# Designing a minibinder for a Providencia alcalifaciens DUF4116 protein

The target is a DUF4116 domain-containing protein from Providencia alcalifaciens.

Target sequence: LLAVQSRGSSFRYASDACRDDFDLVLAAIENSPLFSVLKFASERVKNNKELVLEAVQNHGLSIEFASDALKNDLDVVTAAVESNKKALMFVSDEMKKLLSK

Starting binder: SEEELELEISNYELNSRELMAFFLAFRPIMERLLEAIERGEESVVFEVEIMGLRLRFRIRPDEYESREEIAERTFDKAMELFVRKLVERERRRQ

This is the structural model for those sequences.
């Protein structure tokens, strides 16, 4: 029906400029730890390693929304899995092999 | 009109100052929500002031929802109410 799950409405009032604002997205991460606000950030923010590390440390499943490059970054993946082992579902087979070494 | 109000709300874009104020005020809402979930409370009422606007709303945790799902809809409800209050205040100033 028209009332589909509203998971995507959390940031609908945020402009593109706000989604690209590192300080604002960081504040959202720090103040909303139970769900992934990274989902609504710009691609530039999703590719910032320091910010993505903070996001996955707060909520490990946030790795789903990190850039492809950061999904293949051992530090980011390690932090995400340590935060929540279910984050492994978003980790490539190649990266899983690196984690086991 | 009411139709104009709803359209204005649906098209509203929060600026960085409004979003920052919201995120800072949301932290204690989340902390209280987690306590309510841990205690098995059937409902929790939030009263918070953001930029001089008083928000009051109720959340009823559902035992079949994850903590993440409850938190997200709490965020959505608080954000929508905040935007509504902002728009209503602006209309009164015009």

All structures here are computed, and every verdict on binding is a prediction drawn from them, not a measurement.

## Round 1: E72M and M79Q

Do E72M and M79Q sacrifice predicted binding strength?

Result: No, it is roughly preserved, and the starting design remains the running best.

Both positions lie in the binder's third helix. Methionine at 72 still touches target F35 but gives up the glutamate's hydrogen bond to target S10, which binder D76 also leaves. Glutamine at 79 rests against target Y13, as methionine did. Either the changes matter little or their effects cancel.

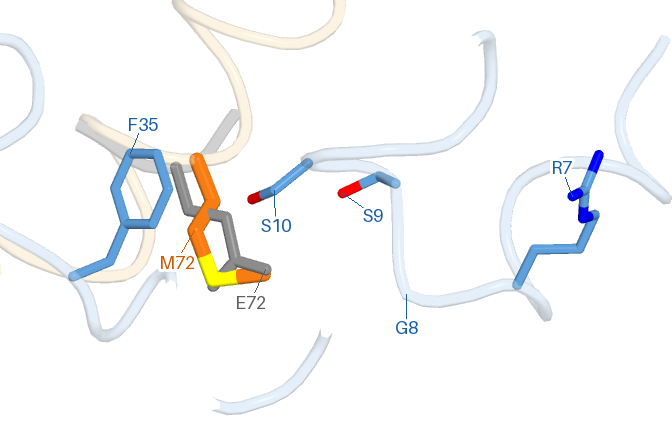
E72M near target S10 and F35, with the old side chain gray, the new one orange and target residues blue. Throughout, dashed lines are the polar contacts of just the one model drawn; the description keeps to bonds found in a majority of the models.

## Round 2: F23L and E80D

If we swap in F23L and E80D, does the modelled binder hold on any differently?

Result: Yes, it is predicted to hold on better, and both substitutions enter the running best.

In the second helix, leucine at 23 meets the same hydrophobic patch as phenylalanine: target F11, A27 and A28. In the third, E80 only grazed the target, whereas the shorter aspartate forms a salt bridge with target R12 and a hydrogen bond to Y13. Binder L14 also gains a hydrogen bond to target S15, though a few contacts elsewhere lapse. Neither substitution can be credited alone.

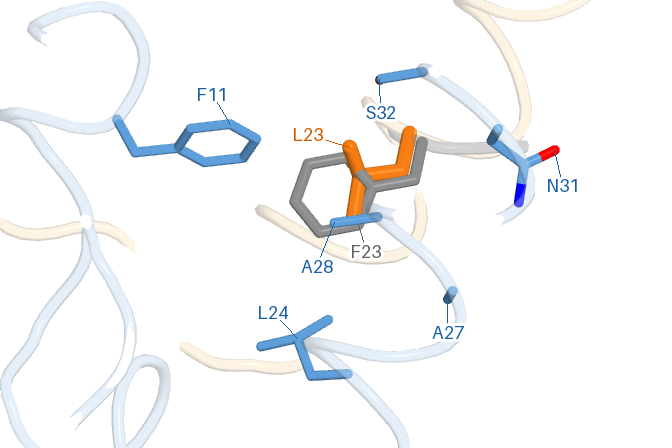
F23L beside target F11, A27 and A28.

## Round 3: E72F

Does E72F weaken the predicted interaction?

Result: Yes, it weakens it, so the glutamate stays.

In the running best, binder E72 lies against target R7 and hydrogen-bonds to the backbone of R7 and G8. Phenylalanine cannot make those bonds and touches target L34 instead, apparently a poor exchange.

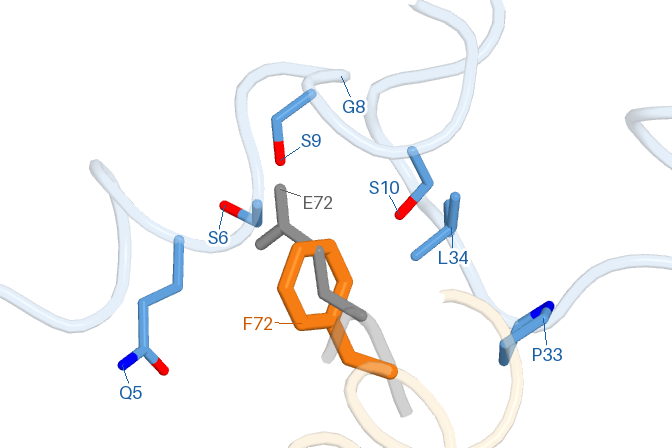
E72F with target G8, S10 and L34.

## Round 4: L14Y

If we introduce L14Y, should we expect the binder to improve?

Result: No, expect a large decline. L14 is kept.

This binder loop pairs backbone to backbone with target Y13 and S15. Tyrosine adds contact with target A14 but loses the pairing with S15, and binder L23 separates from target F11. The larger ring may nudge the loop out of place.

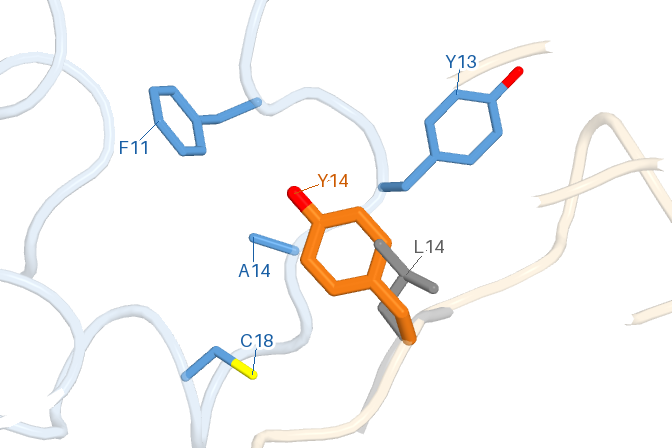
L14Y beside target Y13 and A14.

## Round 5: L19E

Does L19E sacrifice predicted binding strength?

Result: Yes, strength is lost, and the substitution is dropped.

Binder L19, in the second helix, nestles among target F11, C18 and L24. Glutamate keeps only the last of these, and binder L23 loses F11 too. A charged group is probably costly in such an oily site.

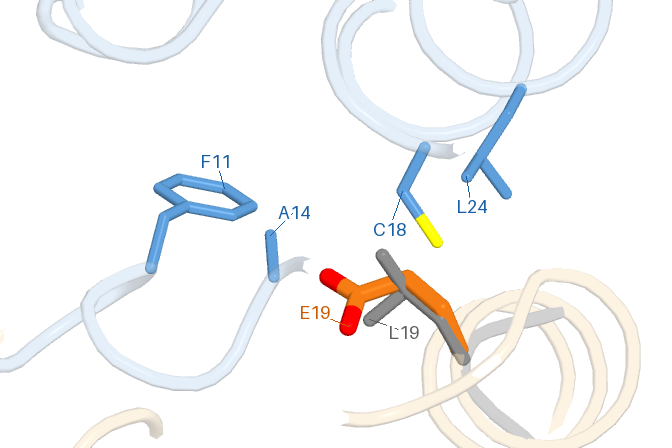
L19E with target F11, C18 and L24.

## Round 6: R27Q and E72Y

With R27Q and E72Y swapped in, does the predicted hold change?

Result: Yes, the binder loses much of it, and neither is kept.

Binder R27, in the second helix, touches target N31 and hydrogen-bonds to the E30 backbone. Glutamine only brushes N31. Tyrosine at 72 spreads across target R7, S10 and F35, trading the glutamate's hydrogen bonds for one to the S36 backbone. Binder L14 also loses a bond to target S15. The blame cannot be divided, though the decline echoes the earlier aromatic at 72.

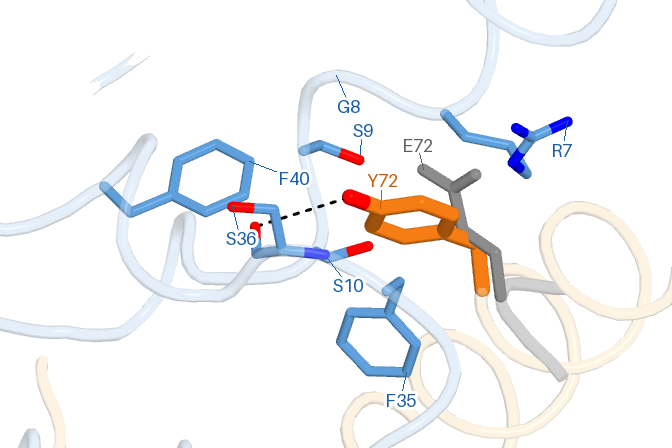
E72Y among target R7, S10, F35 and S36.

## Round 7: F75Y

Does F75Y weaken the modelled interaction?

Result: Yes, severely, so F75 stays.

From the binder's third helix, F75 presses against target S10 and F11. Tyrosine gains a hydrogen bond to the S10 backbone but leaves F11. Binder L23 loses F11 as well, and D76 loses S10. Accommodating one extra hydroxyl seems to unsettle the surrounding interface.

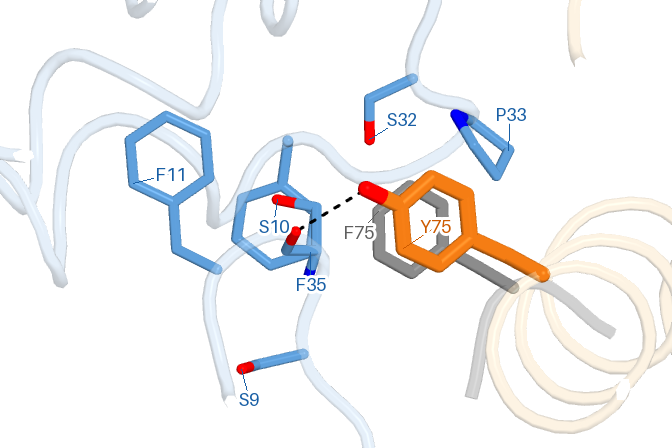
F75Y beside target S10 and F11.

## Round 8: I9Y

Should we expect I9Y to improve the binder?

Result: No, a steep decline is predicted, and I9 is retained.

Position 9, in the binder's first helix, only skims target Y13 with either side chain. Binder L14 loses a hydrogen bond to target S15, but the contacts hardly explain so large a drop.

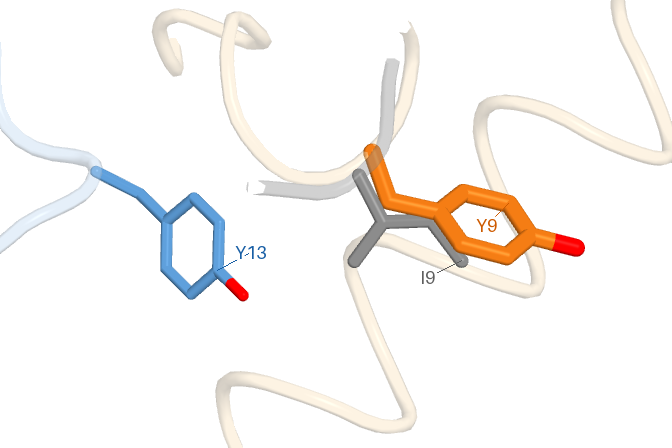
I9Y near target Y13.

## Round 9: R27P

Does R27P sacrifice predicted binding strength?

Result: No, strength improves, and P27 joins L23 and D80 in the running best.

Proline keeps the contact with target N31 and gives up arginine's hydrogen bond to the E30 backbone, so that bond is dispensable. No new contact explains the gain. Proline restricts the backbone and often bends helices, which might favor a shape that suits the target here.

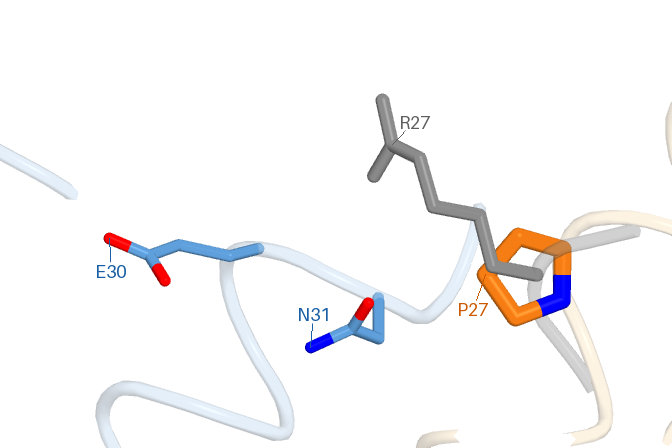
R27P beside target E30 and N31.

## Round 10: E68L

If we swap in E68L, does the modelled binder hold on any differently?

Result: Yes, its predicted hold is far poorer, so E68 stays.

Binder E68, in the third helix, leans on target F35. Leucine might seem a natural partner for an aromatic ring, but this variant cannot be placed reliably on the target, leaving no trustworthy contacts to explain the loss.

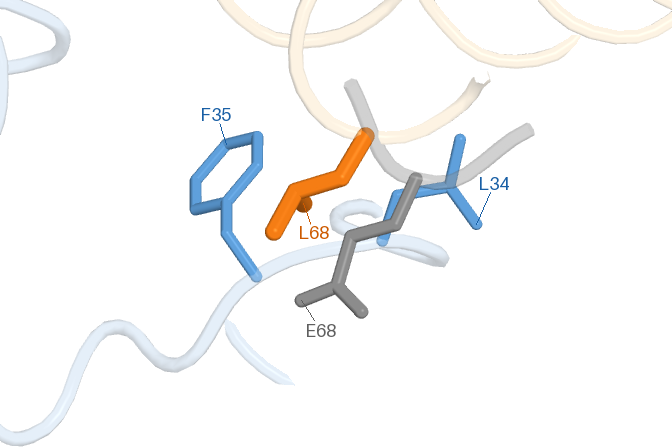
E68L with target L34 and F35.

## Round 11: M79L

Does M79L weaken the predicted interaction?

Result: Yes, it does, and methionine is kept.

Leucine preserves the contact with target Y13 and adds S10, while binder F75 picks up target P33. However, binder L23 loses target F11. Methionine and glutamine, which was tolerated alongside E72M, are both unbranched, so leucine's branched shape may be the difficulty.

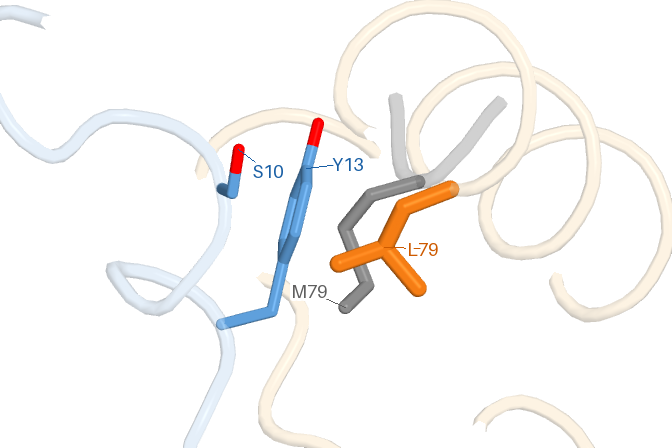
M79L beside target S10 and Y13.

## Round 12: L19I and E72W

If we introduce L19I and E72W, should we expect an improvement?

Result: No, expect a large decline. Both are discarded.

Isoleucine at 19 exchanges target F11 for A14. Binder E72 now touches only target L34, whereas tryptophan reaches R7, S10, F35 and F40. Other binder residues gain contact with target L34 and F35, but binder L14 lets go of target S15 and binder L23 of target F11. The added contacts evidently do not make up for the losses.

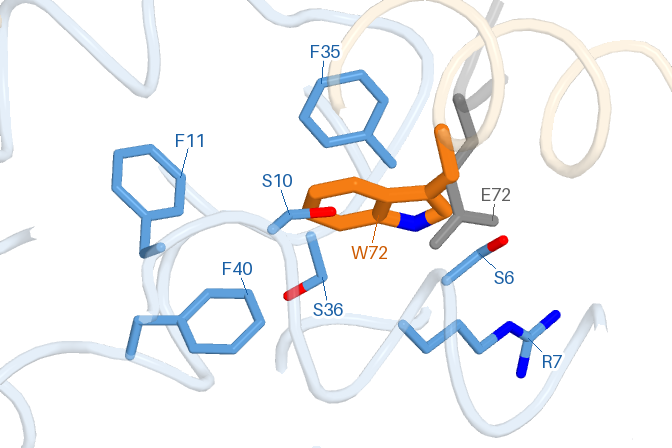
E72W among target R7, S10, F35 and F40.

## Round 13: P27R and D80E

Do P27R and D80E sacrifice predicted binding strength?

Result: Yes, strength falls, so P27 and D80 stay.

These reversions leave F23L as the only change from the start. Arginine recovers its hydrogen bond to the target E30 backbone, while glutamate loses the aspartate's bond to target Y13. Binder L14's pairing with target S15 and binder L23's contact with target F11 also go. Undoing the proline could account for the decline, so the aspartate's own worth remains uncertain.

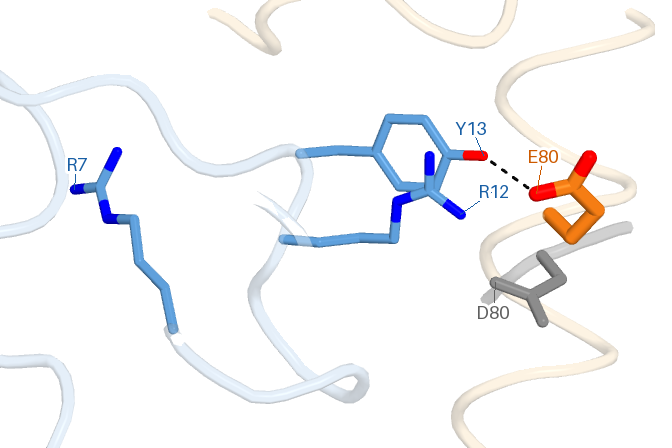
D80E near target R12 and Y13.

## Round 14: F26M

With F26M swapped in, does the predicted hold change?

Result: Yes, it loosens greatly, and F26 is retained.

In the binder's second helix, F26 lies against target P33, and aromatic rings stack well on proline. The flexible methionine finds no lasting partner. Binder L14 also loses its pairing with target S15, and L19 loses target F11, suggesting that the ring helps seat the whole binder.

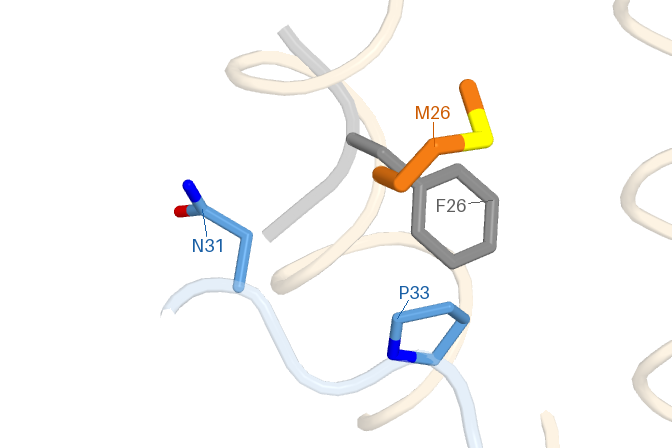
F26M near target N31 and P33.

## Round 15: L23F and L24A

Do the binder substitutions L23F and L24A weaken the modelled interaction?

Result: Yes, by a wide margin, and neither is kept.

Phenylalanine at 23 retains target F11 and A28, loses A27 and adds target L24 and N31. Binder position 24 scarcely reaches target N31 as leucine or alanine. Contacts grow around target L34 and F35, but binder L14 leaves target S15 and L19 leaves target F11. The larger ring may tilt the helix, though trimming its neighbor could also be responsible.

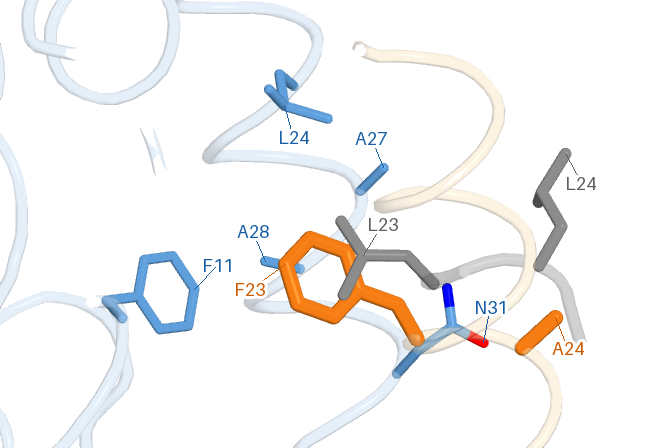
L23F and L24A with target F11, L24, A28 and N31.

## Round 16: I9L and P27H

Should we expect I9L and P27H to improve the binder?

Result: No, a large decline is predicted. The running best is unchanged.

Leucine at 9 remains at the fringe of target Y13, and histidine at 27 touches target N31 as proline did. Binder L14 loses its pairing with target S15. These small differences explain little, and either substitution could be at fault, since replacing I9 was costly before and proline was a gain.

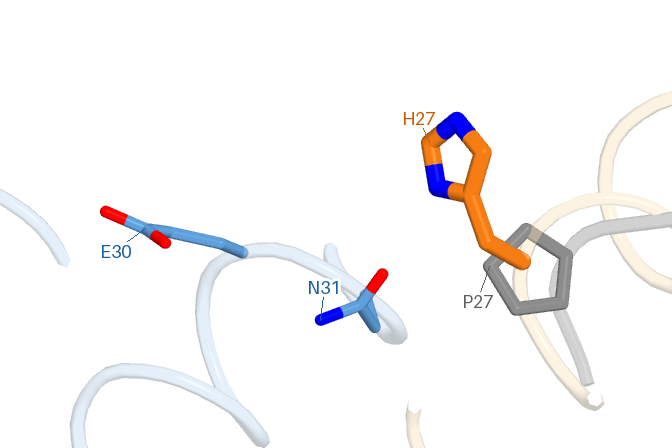
P27H beside target E30 and N31.

## Round 17: L19I

Does L19I alone sacrifice predicted binding strength?

Result: Yes, a great deal of it, so L19 stays.

Isoleucine keeps target C18 and L24 but again exchanges F11 for A14, and binder L14 loses its hydrogen bonds to target S15. A large drop therefore needs no help from E72W. Both replacements tried at 19 lose F11, suggesting that the site needs leucine's shape as well as its hydrophobicity.

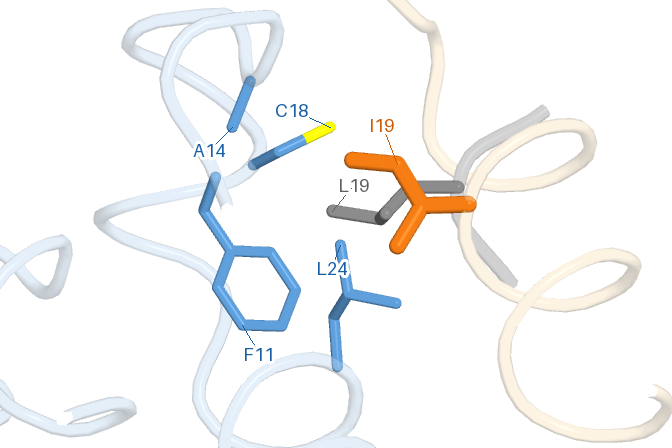
L19I among target F11, A14, C18 and L24.

## The best design

The best design comes from round 9 and carries F23L, R27P and E80D. It is predicted to bind far better than the start, with a confidently modelled interface.

Final sequence: SEEELELEISNYELNSRELMAFLLAFPPIMERLLEAIERGEESVVFEVEIMGLRLRFRIRPDEYESREEIAERTFDKAMDLFVRKLVERERRRQ

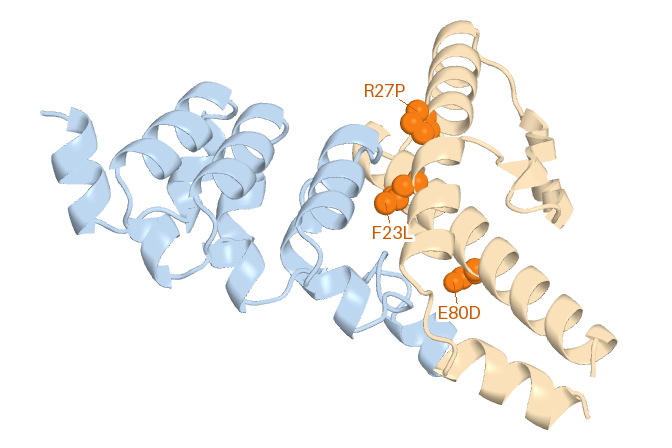
The final complex, with the target pale blue, the binder pale orange and the side chains changed from the start as orange spheres.

## What this target wants

The predictions favor a closely fitted hydrophobic core around target F11, supplied by binder L19, L23 and F75. Binder L19 and M20 cover target L24, and binder L23 reaches target A27 and A28. Beside this core, they favor leucine at binder position 14, whose backbone pairs with target Y13 and S15. Many weaker variants lose an F11 contact, an S15 bond or both.

Further along the second helix, the modelled preferences are phenylalanine at 26 against target P33 and proline at 27 beside target N31. On the third helix, they are glutamates at 68 and 72 by target F35 and L34, and an unbranched side chain at 79 against target Y13. Binder D76 and D80 add hydrogen bonds to target S10 and Y13, though neither was tested alone.

The predictions argue against charge or isoleucine at binder position 19, tyrosine at 9, 14 or 75, leucine at 68 and aromatic rings at 72. They favor preserving the fit around target F11 and S15 over collecting extra contacts at the edges.